This target is a cupin from Actinomycetota, and the sequence shown may be one domain of a longer protein.

Target sequence: MLIDFNAIRETVVPGMNDGEGVVGARMQVNDSGRFVLTRIPSGSSIGVHEQRTSDDINYVISGTGIAVCDGTRENLVPGVCHVCPTGSSHSIVNTGTDDLLLFTFVAAG

Starting binder: GKSYDERLKIVKKVIQENGISAKSSSEESLEIFARALLEAVENMDEEAFNEIFSGGLSEEEIKEKLAELIEQFMEI

Structure prediction before any mutation:
Amino acid sequence: MLIDFNAIRETVVPGMNDGEGVVGARMQVNDSGRFVLTRIPSGSSIGVHEQRTSDDINYVISGTGIAVCDGTRENLVPGVCHVCPTGSSHSIVNTGTDDLLLFTFVAAG
Amino acid sequence: GKSYDERLKIVKKVIQENGISAKSSSEESLEIFARALLEAVENMDEEAFNEIFSGGLSEEEIKEKLAELIEQFMEI
């Protein structure tokens, strides 16, 4: 089975979890969970929210930013994987000048 | 089933009643946010989305299930 994010229409959401600007998402749901190509433009953010159902796994494809997870600042650069565990809260901010592009996975609960 | 405009009205109610945050509370911003969320939950789980609006549920049941889908989408 392949998930081809290029074949999924991007949904652009302003003020994601009270964040800044907009967030683009290309999302596929199946029995394994939610598979997302997440795009955070420069200066935009996903606002702070709790992972109530499952861990939120974010692999950085390109760009740079910061995740704040339970008050701990984590630098996002290509090749790192930010994990917000179930029961923790996090936000993700694009601090760079290019899009922050993430592969996001939230496992089925 | 429900028309797009009817679905959009219900999503706006869900946003307002559940305190689902947007940066602005203006009517225009609510419209933009509601359109985005309606599209997002449909794309996220088309089968569940279609079942919600299949005509077998009360408005209160529709709102409850939409709130669940929106919360799932927003938990990223």

The structures and binding outcomes below were all computed, the outcomes from predicted interface scores, and none has been measured.

## Step 1: positions 22 and 44

The first step combined two edits to the binder, alanine 22 to lysine and methionine 44 to alanine. Predicted binding was far stronger than for the starting design, so both were carried forward.

Position 22 lies in the loop before helix 2. Alanine there only grazed the target's Asp18, whereas the backbone of Lys22 hydrogen-bonded to it. The neighboring Lys23 gained a backbone hydrogen bond to the same aspartate. On helix 2, Met44 had rested against the target's Met27 and Val29, and the smaller Ala44 kept only Met27. A positive charge beside Asp18 probably suits this spot, but the two edits came together and their shares can't be separated.

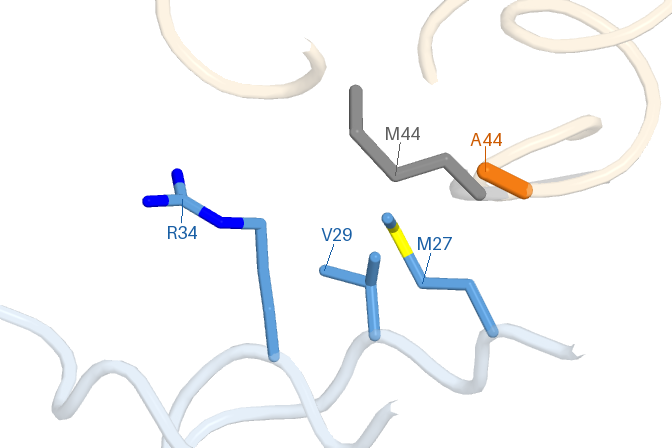
Close-up of methionine 44 to alanine, with the old side chain in gray, the new one in orange and the target's Met27, Val29 and Arg34 in blue. Throughout, dashed lines are the polar contacts of just the one model drawn; some don't hold up in repeat predictions, and the text doesn't count them.

## Step 2: positions 23 and 32

Next came lysine 23 to valine and isoleucine 32 to methionine. This pair scored below the best design so far, and both edits were dropped.

Lys23, in the same loop, had formed a salt bridge with the target's Glu20 and hydrogen bonds to Asp18 and Gly19. Val23 kept no more than a faint touch on Asp18. Ile32, at the start of helix 2, had only brushed the target's Pro14, and Met32 lost even that. The likely reason is that valine has no charge to offer an acidic patch, though the edit at 32 may have added to the loss.

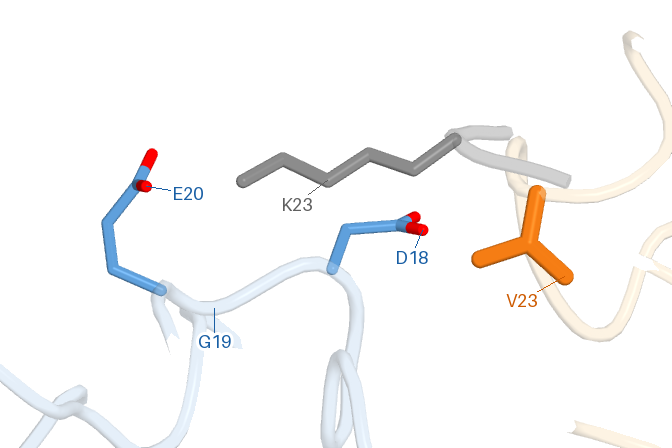
Close-up of lysine 23 to valine, with the target's Asp18, Gly19 and Glu20.

## Step 3: positions 40, 45 and 73

Three edits were then made at once: alanine 40 to leucine, aspartate 45 to asparagine and phenylalanine 73 to valine. The design ranked higher than the best so far, a plain predicted gain, and all three were kept.

On helix 2, Ala40 had hardly reached the target, while Leu40 lay against Thr11 and Met27. Asn45, in the loop after that helix, stayed against Val29 just as Asp45 had. On helix 4, the bulky Phe73 had touched Val13, Met16 and Met27, and Val73 kept only Met27. Nearby, Ile32 and Ala36 settled against Pro14 and Val13. Perhaps the larger greasy side chain at 40 made up for the smaller one at 73, but nothing here isolates any of the three.

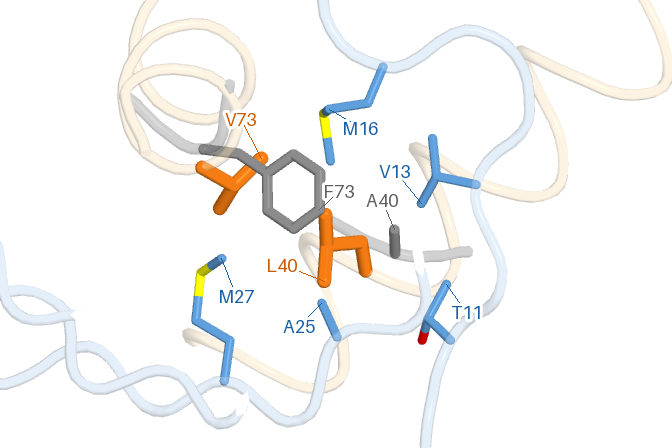
Close-up of alanine 40 to leucine and phenylalanine 73 to valine, with the target's Thr11, Val13, Met16, Ala25 and Met27.

## Step 4: positions 39, 44 and 75

The edits here were glutamate 39 to arginine, alanine 44 to leucine and glutamate 75 to glutamine. Computed binding went down, and the best design so far stood unchanged.

Glu39, on helix 2, had hydrogen-bonded to the target's Thr11; Arg39 lost that bond and sat close to the target's Arg9. Leu44 moved off Met27 onto Arg34 and gave up a backbone-to-backbone hydrogen bond with Val29. Near the binder's end, Glu75 had made a salt bridge with Arg34 and hydrogen bonds to Gln51, Arg52 and Thr53. Gln75 kept several of these bonds but lost the salt bridge and its hold on Gln51. Charge is the probable common thread, since one edit put like charges together and another removed an attractive pair.

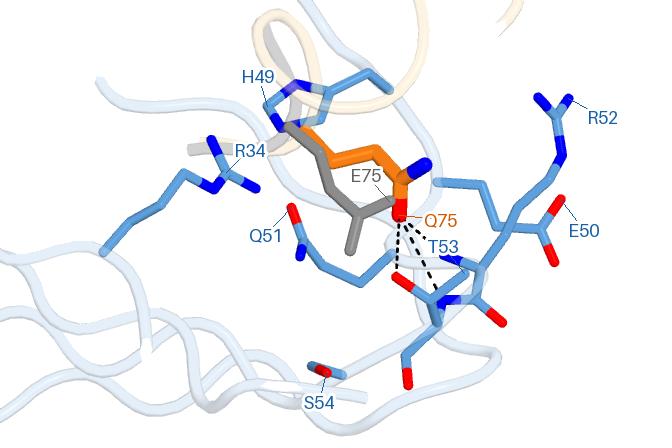
Close-up of glutamate 75 to glutamine, with the target's Arg34, His49, Glu50, Gln51, Arg52, Thr53 and Ser54.

## Step 5: positions 44, 72 and 73

Alanine 44 to glutamate, glutamine 72 to histidine and valine 73 to alanine were tried together. The result ranked lower than the best design so far, and none was retained.

Glu44 formed a new salt bridge with the target's Arg34 but lost Met27 and the backbone bond with Val29. His72, on helix 4, hydrogen-bonded to Arg34 yet no longer lay against Val29. Ala73 was too short to hold on to Met27. Meanwhile, Glu75 lost its own salt bridge with Arg34. It may be that the new acid at 44 simply competed for an arginine that was already paired.

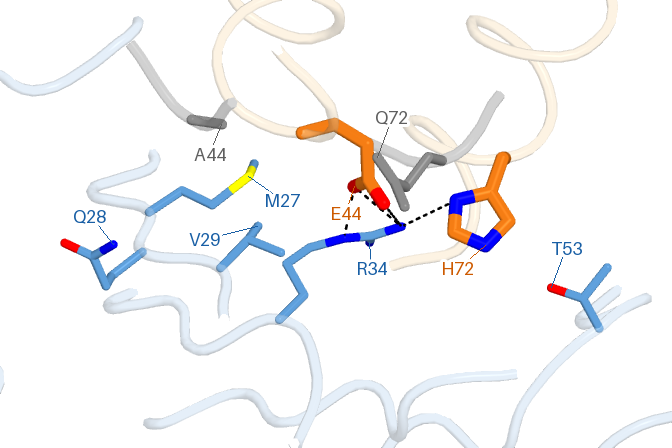
Close-up of glutamine 72 to histidine and alanine 44 to glutamate, with the target's Met27, Gln28, Val29, Arg34 and Thr53.

## Step 6: positions 36, 73 and 75

This step brought alanine 36 to methionine, valine 73 to methionine and glutamate 75 to proline. It gave a large predicted loss, so the edits were discarded.

Two of the new side chains actually gained contacts. Met36, on helix 2, reached Thr11, Val13 and Pro14, where Ala36 had touched only Val13, and Met73 added Arg34 to Met27. Around them, though, Phe33 came away from Val13 and Ile32 from Pro14. Pro75 kept a backbone hydrogen bond to Arg34 and leaned on His49, but the salt bridge and the bonds to Gln51, Arg52 and Thr53 were gone. A plausible reason is that proline's nonpolar side chain could not replace a charged one at 75.

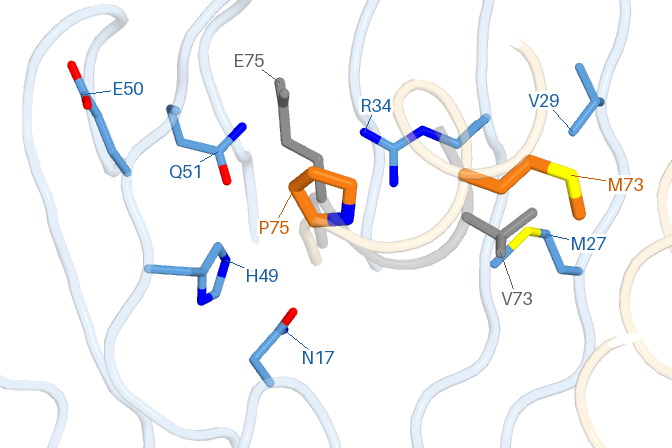
Close-up of glutamate 75 to proline and valine 73 to methionine, with the target's Asn17, Met27, Val29, Arg34, His49, Glu50 and Gln51.

## Step 7: positions 49 and 53

Both edits fell on helix 3, phenylalanine 49 to leucine and phenylalanine 53 to methionine. Predicted binding was about the same as for the best design so far, which stayed in place.

Neither position had a steady contact with the target before or after. Elsewhere, Asn43 picked up a hydrogen bond to Thr11 and Ile76 lost its touch on Met27. Since greasy residues replaced greasy residues away from the interface, little change seems reasonable.

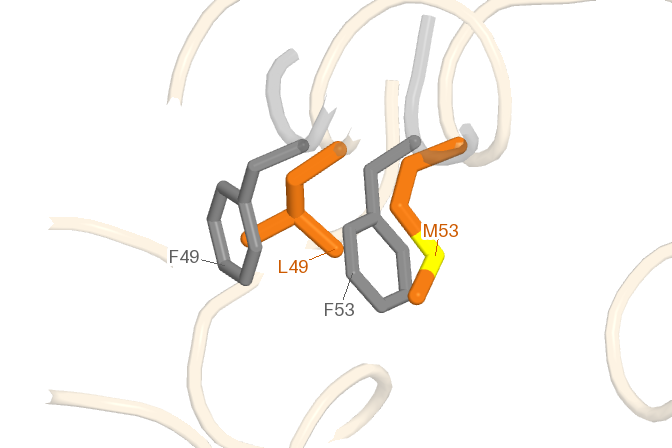
Close-up of phenylalanine 49 to leucine and phenylalanine 53 to methionine; no target residue is close enough to be drawn.

## Step 8: positions 36, 39 and 76

Alanine 36 to asparagine, glutamate 39 to leucine and isoleucine 76 to glutamate made up this step. It scored far below the best design so far, and the edits went no further.

Asn36 still touched Val13 and added Pro14. Leu39 stayed against Thr11 without the hydrogen bond. Ile76, the binder's last residue, had rested on Met27 while its backbone bonded to His49; Glu76 kept the backbone bond and gained one to Thr38, but left Met27. Glu75 next door also lost its salt bridge with Arg34. Losing a greasy contact at 76 is one likely cause, though the three edits can't be told apart.

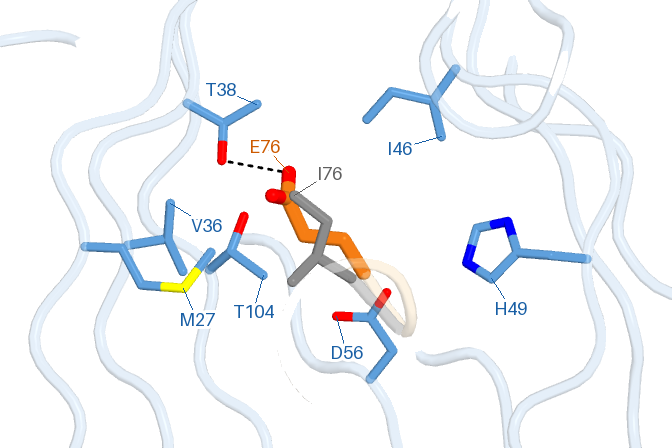
Close-up of isoleucine 76 to glutamate, with the target's Met27, Val36, Thr38, Ile46, His49, Asp56 and Thr104.

## Step 9: positions 7 and 72

Here arginine 7 to isoleucine was paired with glutamine 72 to methionine. The design ranked level with the best so far and did not replace it.

Position 7, on helix 1, had no steady contact with the target in either form. Met72 did everything Gln72 had done: it lay against Val29 and Arg34, and its backbone kept the hydrogen bond to Arg34. Asn45 and Ile76 each lost a greasy contact, with no visible cost. The two side chains at 72 are similar in size, which probably explains why they were interchangeable.

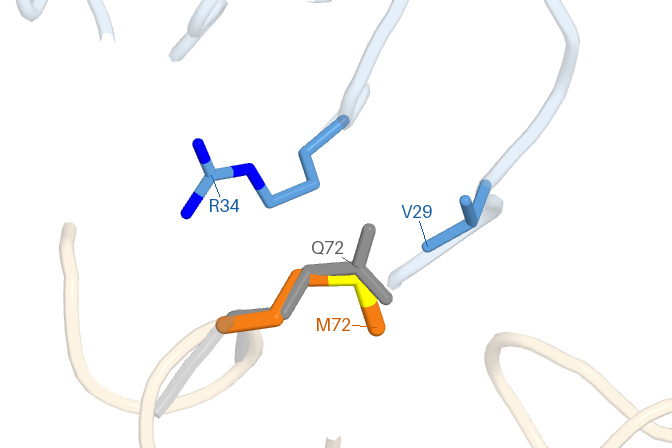
Close-up of glutamine 72 to methionine, with the target's Val29 and Arg34.

## Step 10: positions 22, 75 and 76

The edits were lysine 22 to arginine, glutamate 75 to phenylalanine and isoleucine 76 to methionine. Together they produced a predicted loss, and the best design so far was kept.

Arg22 looked good by itself, keeping the backbone hydrogen bond to Asp18 and adding a salt bridge with it. The trouble showed at the other end. Phe75 gave up every polar contact of Glu75 and touched only His49, while Met76 lost both Met27 and the backbone bond to His49. An aromatic ring has no charge to pair with Arg34, which may be why the gain at 22 was not enough.

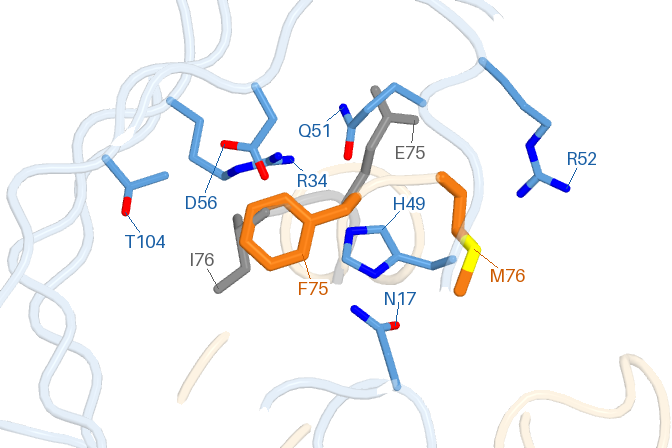
Close-up of glutamate 75 to phenylalanine and isoleucine 76 to methionine, with the target's Asn17, Arg34, His49, Gln51, Arg52, Asp56 and Thr104.

## Step 11: positions 32, 74 and 75

Isoleucine 32 to leucine, methionine 74 to phenylalanine and glutamate 75 to aspartate followed. Computed binding dropped sharply, and all three were set aside.

Leu32 only skimmed Pro14. Met74, on helix 4, had touched Met16 and Asn17 and bonded to Asn17 through its backbone; Phe74 kept Met16 alone. Asp75 preserved the salt bridge with Arg34 and a hydrogen bond to Gln51, but lost Arg52 and Thr53. Aspartate has the same charge as glutamate on a shorter side chain, so reach may have mattered at 75, with the edit at 74 an equally possible culprit.

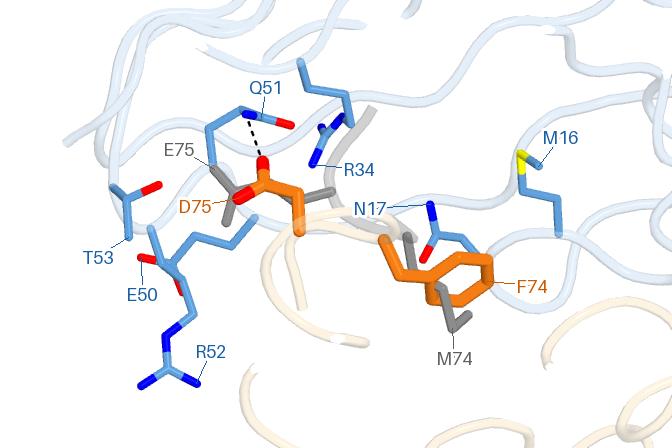
Close-up of glutamate 75 to aspartate and methionine 74 to phenylalanine, with the target's Met16, Asn17, Arg34, Glu50, Gln51, Arg52 and Thr53.

## Step 12: positions 40 and 44

Two helix 2 residues were trimmed, leucine 40 to alanine and alanine 44 to glycine. Predicted binding was far weaker than for the best design so far, and neither edit was adopted.

Ala40 still met Thr11 but no longer reached Met27. Gly44 kept the backbone bond with Val29 and also lost Met27. Asn43 gained hydrogen bonds to Arg9 and Thr11, which evidently did not compensate. The simplest inference is that both cuts stripped greasy surface from the same methionine.

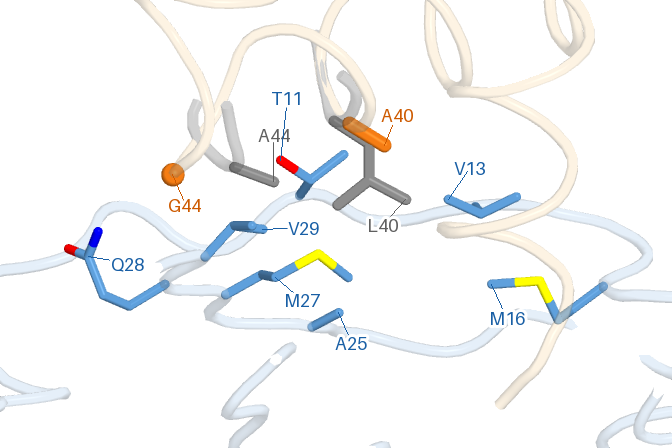
Close-up of leucine 40 to alanine and alanine 44 to glycine, with the target's Thr11, Val13, Met16, Ala25, Met27, Gln28 and Val29.

## Step 13: positions 16 and 72

Glutamine 16 to lysine was combined with a second use of glutamine 72 to methionine. The score was practically unchanged, and the best design so far remained the reference.

Position 16 is on helix 1, clear of the target, and the lysine made no steady contact. Met72 again matched Gln72, touching Val29 and Arg34 with the backbone hydrogen bond to Arg34 intact. With no contact altered at either site, a flat result is what one would expect.

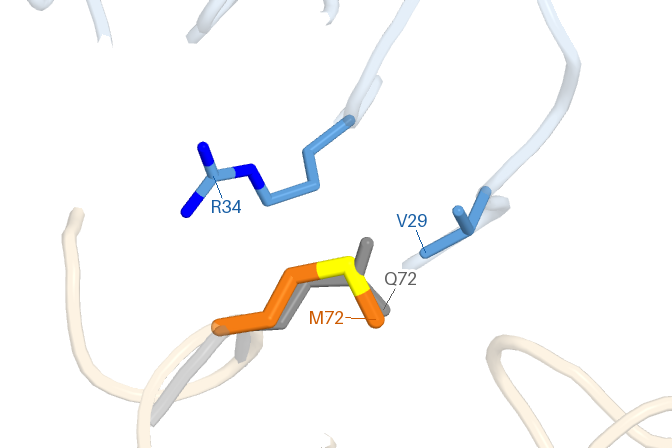
Close-up of glutamine 72 to methionine, here made alongside glutamine 16 to lysine, with the target's Val29 and Arg34.

## Step 14: positions 40 and 75

This pair was leucine 40 to glutamate and glutamate 75 to aspartate. It ranked far lower than the best design so far and was not carried on.

Asp75 held on to most of its predecessor's contacts this time, including the salt bridge with Arg34 and hydrogen bonds to Gln51, Arg52 and Thr53. Glu40 gained a hydrogen bond to Thr11 but lost Met27, while Ile32 came off Pro14 and Gln72 off Val29. A charged side chain beside Met27 is the likelier problem, although the pair doesn't prove it.

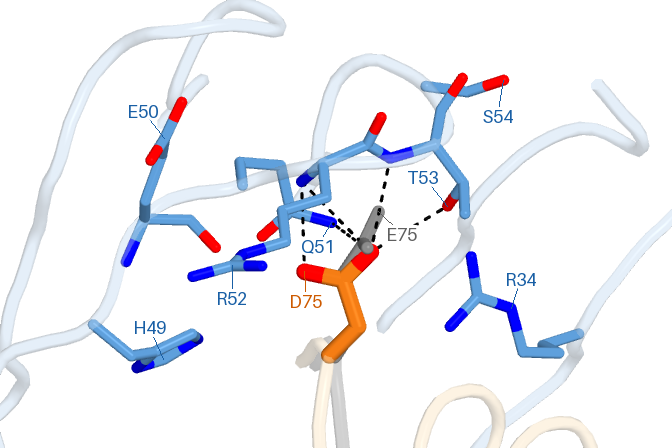
Close-up of glutamate 75 to aspartate, with the target's Arg34, His49, Glu50, Gln51, Arg52, Thr53 and Ser54.

## Step 15: positions 42 and 72

Glutamate 42 to lysine joined another trial of glutamine 72 to methionine. Predicted binding showed no real change, and the best design so far held its place.

Position 42 is on helix 2 but made no steady contact with the target, and reversing its charge created none. Met72 once more reproduced the contacts of Gln72. Ile76 lost its touch on Met27, again without a visible penalty. Position 42 is probably too far from the target for its charge to matter much.

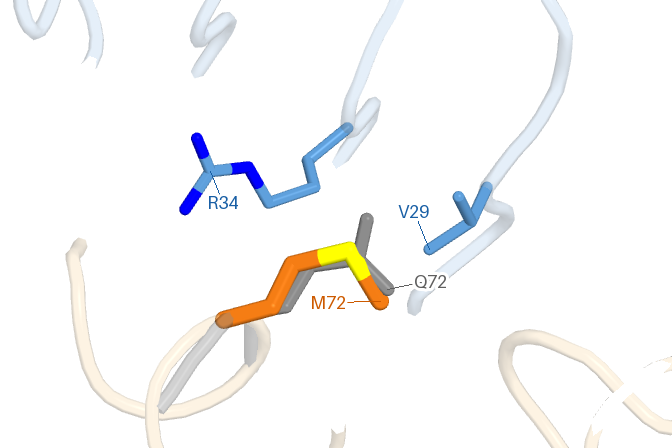
Close-up of glutamine 72 to methionine, here made alongside glutamate 42 to lysine, with the target's Val29 and Arg34.

## Step 16: positions 39, 43 and 75

The edits were glutamate 39 to lysine, asparagine 43 to tyrosine and glutamate 75 to leucine. The combination scored below the best design so far and was rejected.

Lys39 lost the hydrogen bond to Thr11 and kept only a glancing contact. Tyr43, also on helix 2, settled against Arg9, a firmer contact than Asn43 had made. Leu75 retained a backbone bond to Arg34 and touched His49, but the salt bridge and the bonds to Gln51, Arg52 and Thr53 disappeared. As leucine is uncharged and nonpolar, it probably could not serve the polar surroundings of position 75.

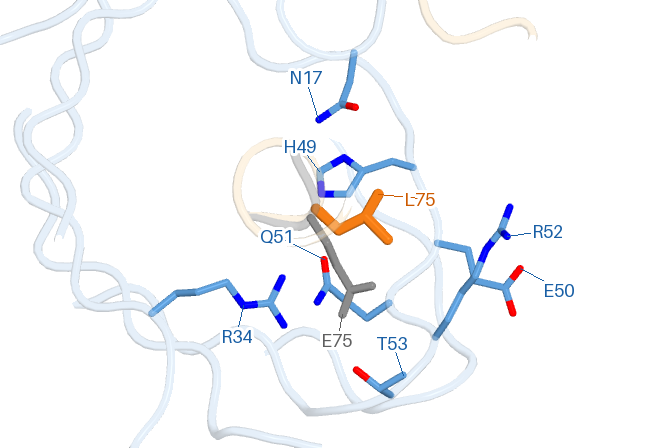
Close-up of glutamate 75 to leucine, with the target's Asn17, Arg34, His49, Glu50, Gln51, Arg52 and Thr53.

## Step 17: positions 33, 40 and 76

Phenylalanine 33 to leucine, leucine 40 to glutamate and isoleucine 76 to valine were introduced together. Computed binding fell a long way, and the best design so far was untouched.

Phe33, on helix 2, had lain against Val13 and Pro14, and Leu33 only brushed them. Glu40 kept Thr11 but lost Met27, as it had before. Val76 had backbone hydrogen bonds to His49 and His90 but no longer reached Met27. All three edits reduced greasy contact, which is the probable reason for the fall.

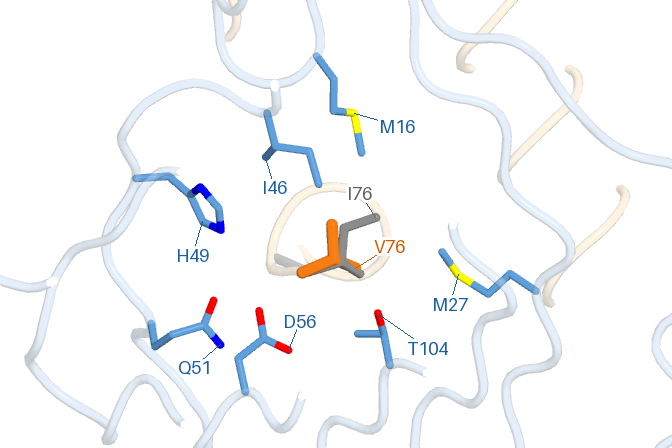
Close-up of isoleucine 76 to valine, with the target's Met16, Met27, Ile46, His49, Gln51, Asp56 and Thr104.

## Step 18: positions 23 and 44

Lysine 23 to glycine was tried with alanine 44 to asparagine. This was another large predicted loss, and both edits were abandoned.

Gly23 gave up the salt bridge with Glu20 and all but a trace of contact with Asp18. Asn44 looked well placed, touching Met27 and Val29 and hydrogen-bonding through its side chain to the backbone of Val29, although the earlier backbone-to-backbone bond was gone. The missing positive charge at 23 is a fair explanation, but the contacts don't rule out a cost at 44.

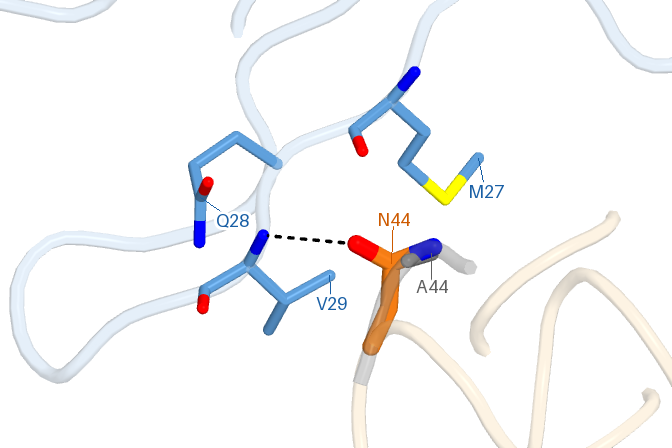
Close-up of alanine 44 to asparagine, with the target's Met27, Gln28 and Val29.

## Step 19: positions 36, 44 and 45

The edits here were alanine 36 to serine, alanine 44 to phenylalanine and asparagine 45 to phenylalanine. The design ranked far below the best so far, and none of them was kept.

Ser36 stayed on Val13 and gained a hydrogen bond to the backbone of Val12. Phe44 touched Arg26 and Met27 but lost the backbone bond with Val29, and Phe45 still met Val29. Around them, Gln72 lost Val29 and Arg34, and Val73 lost Met27. Two bulky rings side by side probably crowded out helix 4.

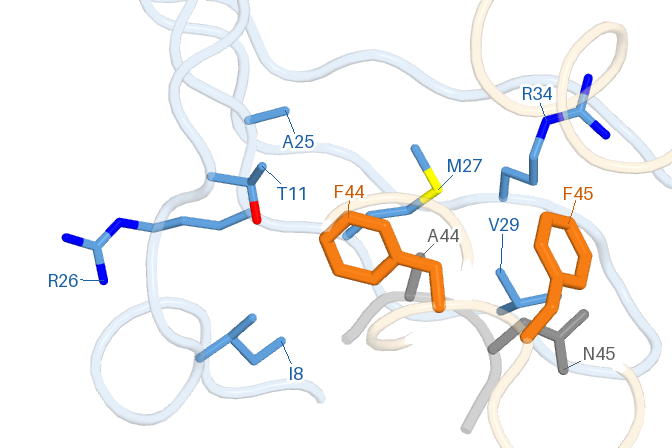
Close-up of alanine 44 to phenylalanine and asparagine 45 to phenylalanine, with the target's Ile8, Thr11, Ala25, Arg26, Met27, Val29 and Arg34.

## The design that came out on top

The overall best was the design from step 3, which carries Lys22, Leu40, Ala44, Asn45 and Val73. It ranked far above the starting design, and its interface was predicted with confidence.

Final binder: GKSYDERLKIVKKVIQENGISKKSSSEESLEIFARALLELVENANEEAFNEIFSGGLSEEEIKEKLAELIEQVMEI

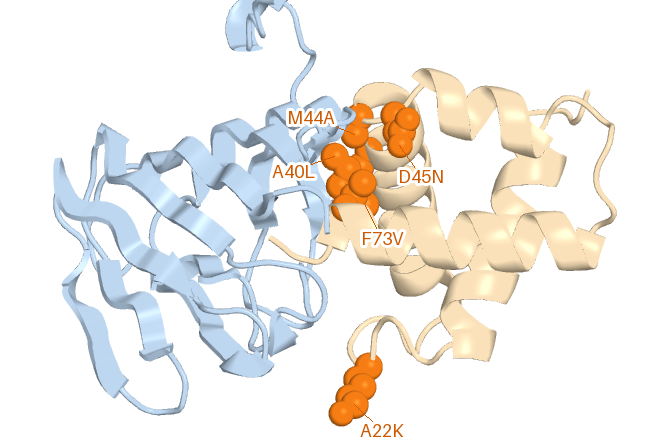
The whole final complex, with the target in pale blue, the binder in pale orange and the side chains that differ from the start shown as orange spheres.

## What this target wants from a binder

The predictions favor three kinds of contact. At the target's acidic Asp18 and Glu20, they favor a positive charge: Lys23 was in the best design, and both uncharged replacements came in losing combinations. Lysine at 22 arrived with a gain, and arginine there remains unsettled.

Along helix 2, they favor a greasy but carefully sized surface. Leu40 suits Thr11 and Met27, and every step that replaced it with alanine or glutamate lost heavily. Position 44 seems to want a small alanine, since larger, charged and glycine versions all came in losing sets. Phe33 and Ala36 appear worth keeping against Val13, as does Glu39 near Thr11 and Arg9, where arginine, lysine and leucine all accompanied losses.

At the binder's end, Glu75 looks best suited to Arg34, Gln51, Arg52 and Thr53. Glutamine, aspartate, proline, phenylalanine and leucine each came with a loss, though never alone. Val73 and Ile76 seem to fit near Met27, while Gln72 can apparently become methionine at no cost. Edits facing away from the target, at 7, 16, 42, 49 and 53, changed little.

What to avoid, on these predictions, is an uncharged residue at 23 or 75, a charge at 40, and bulk at 44. Because the edits always came in groups, these are leanings rather than proofs, and single changes would be the way to test them.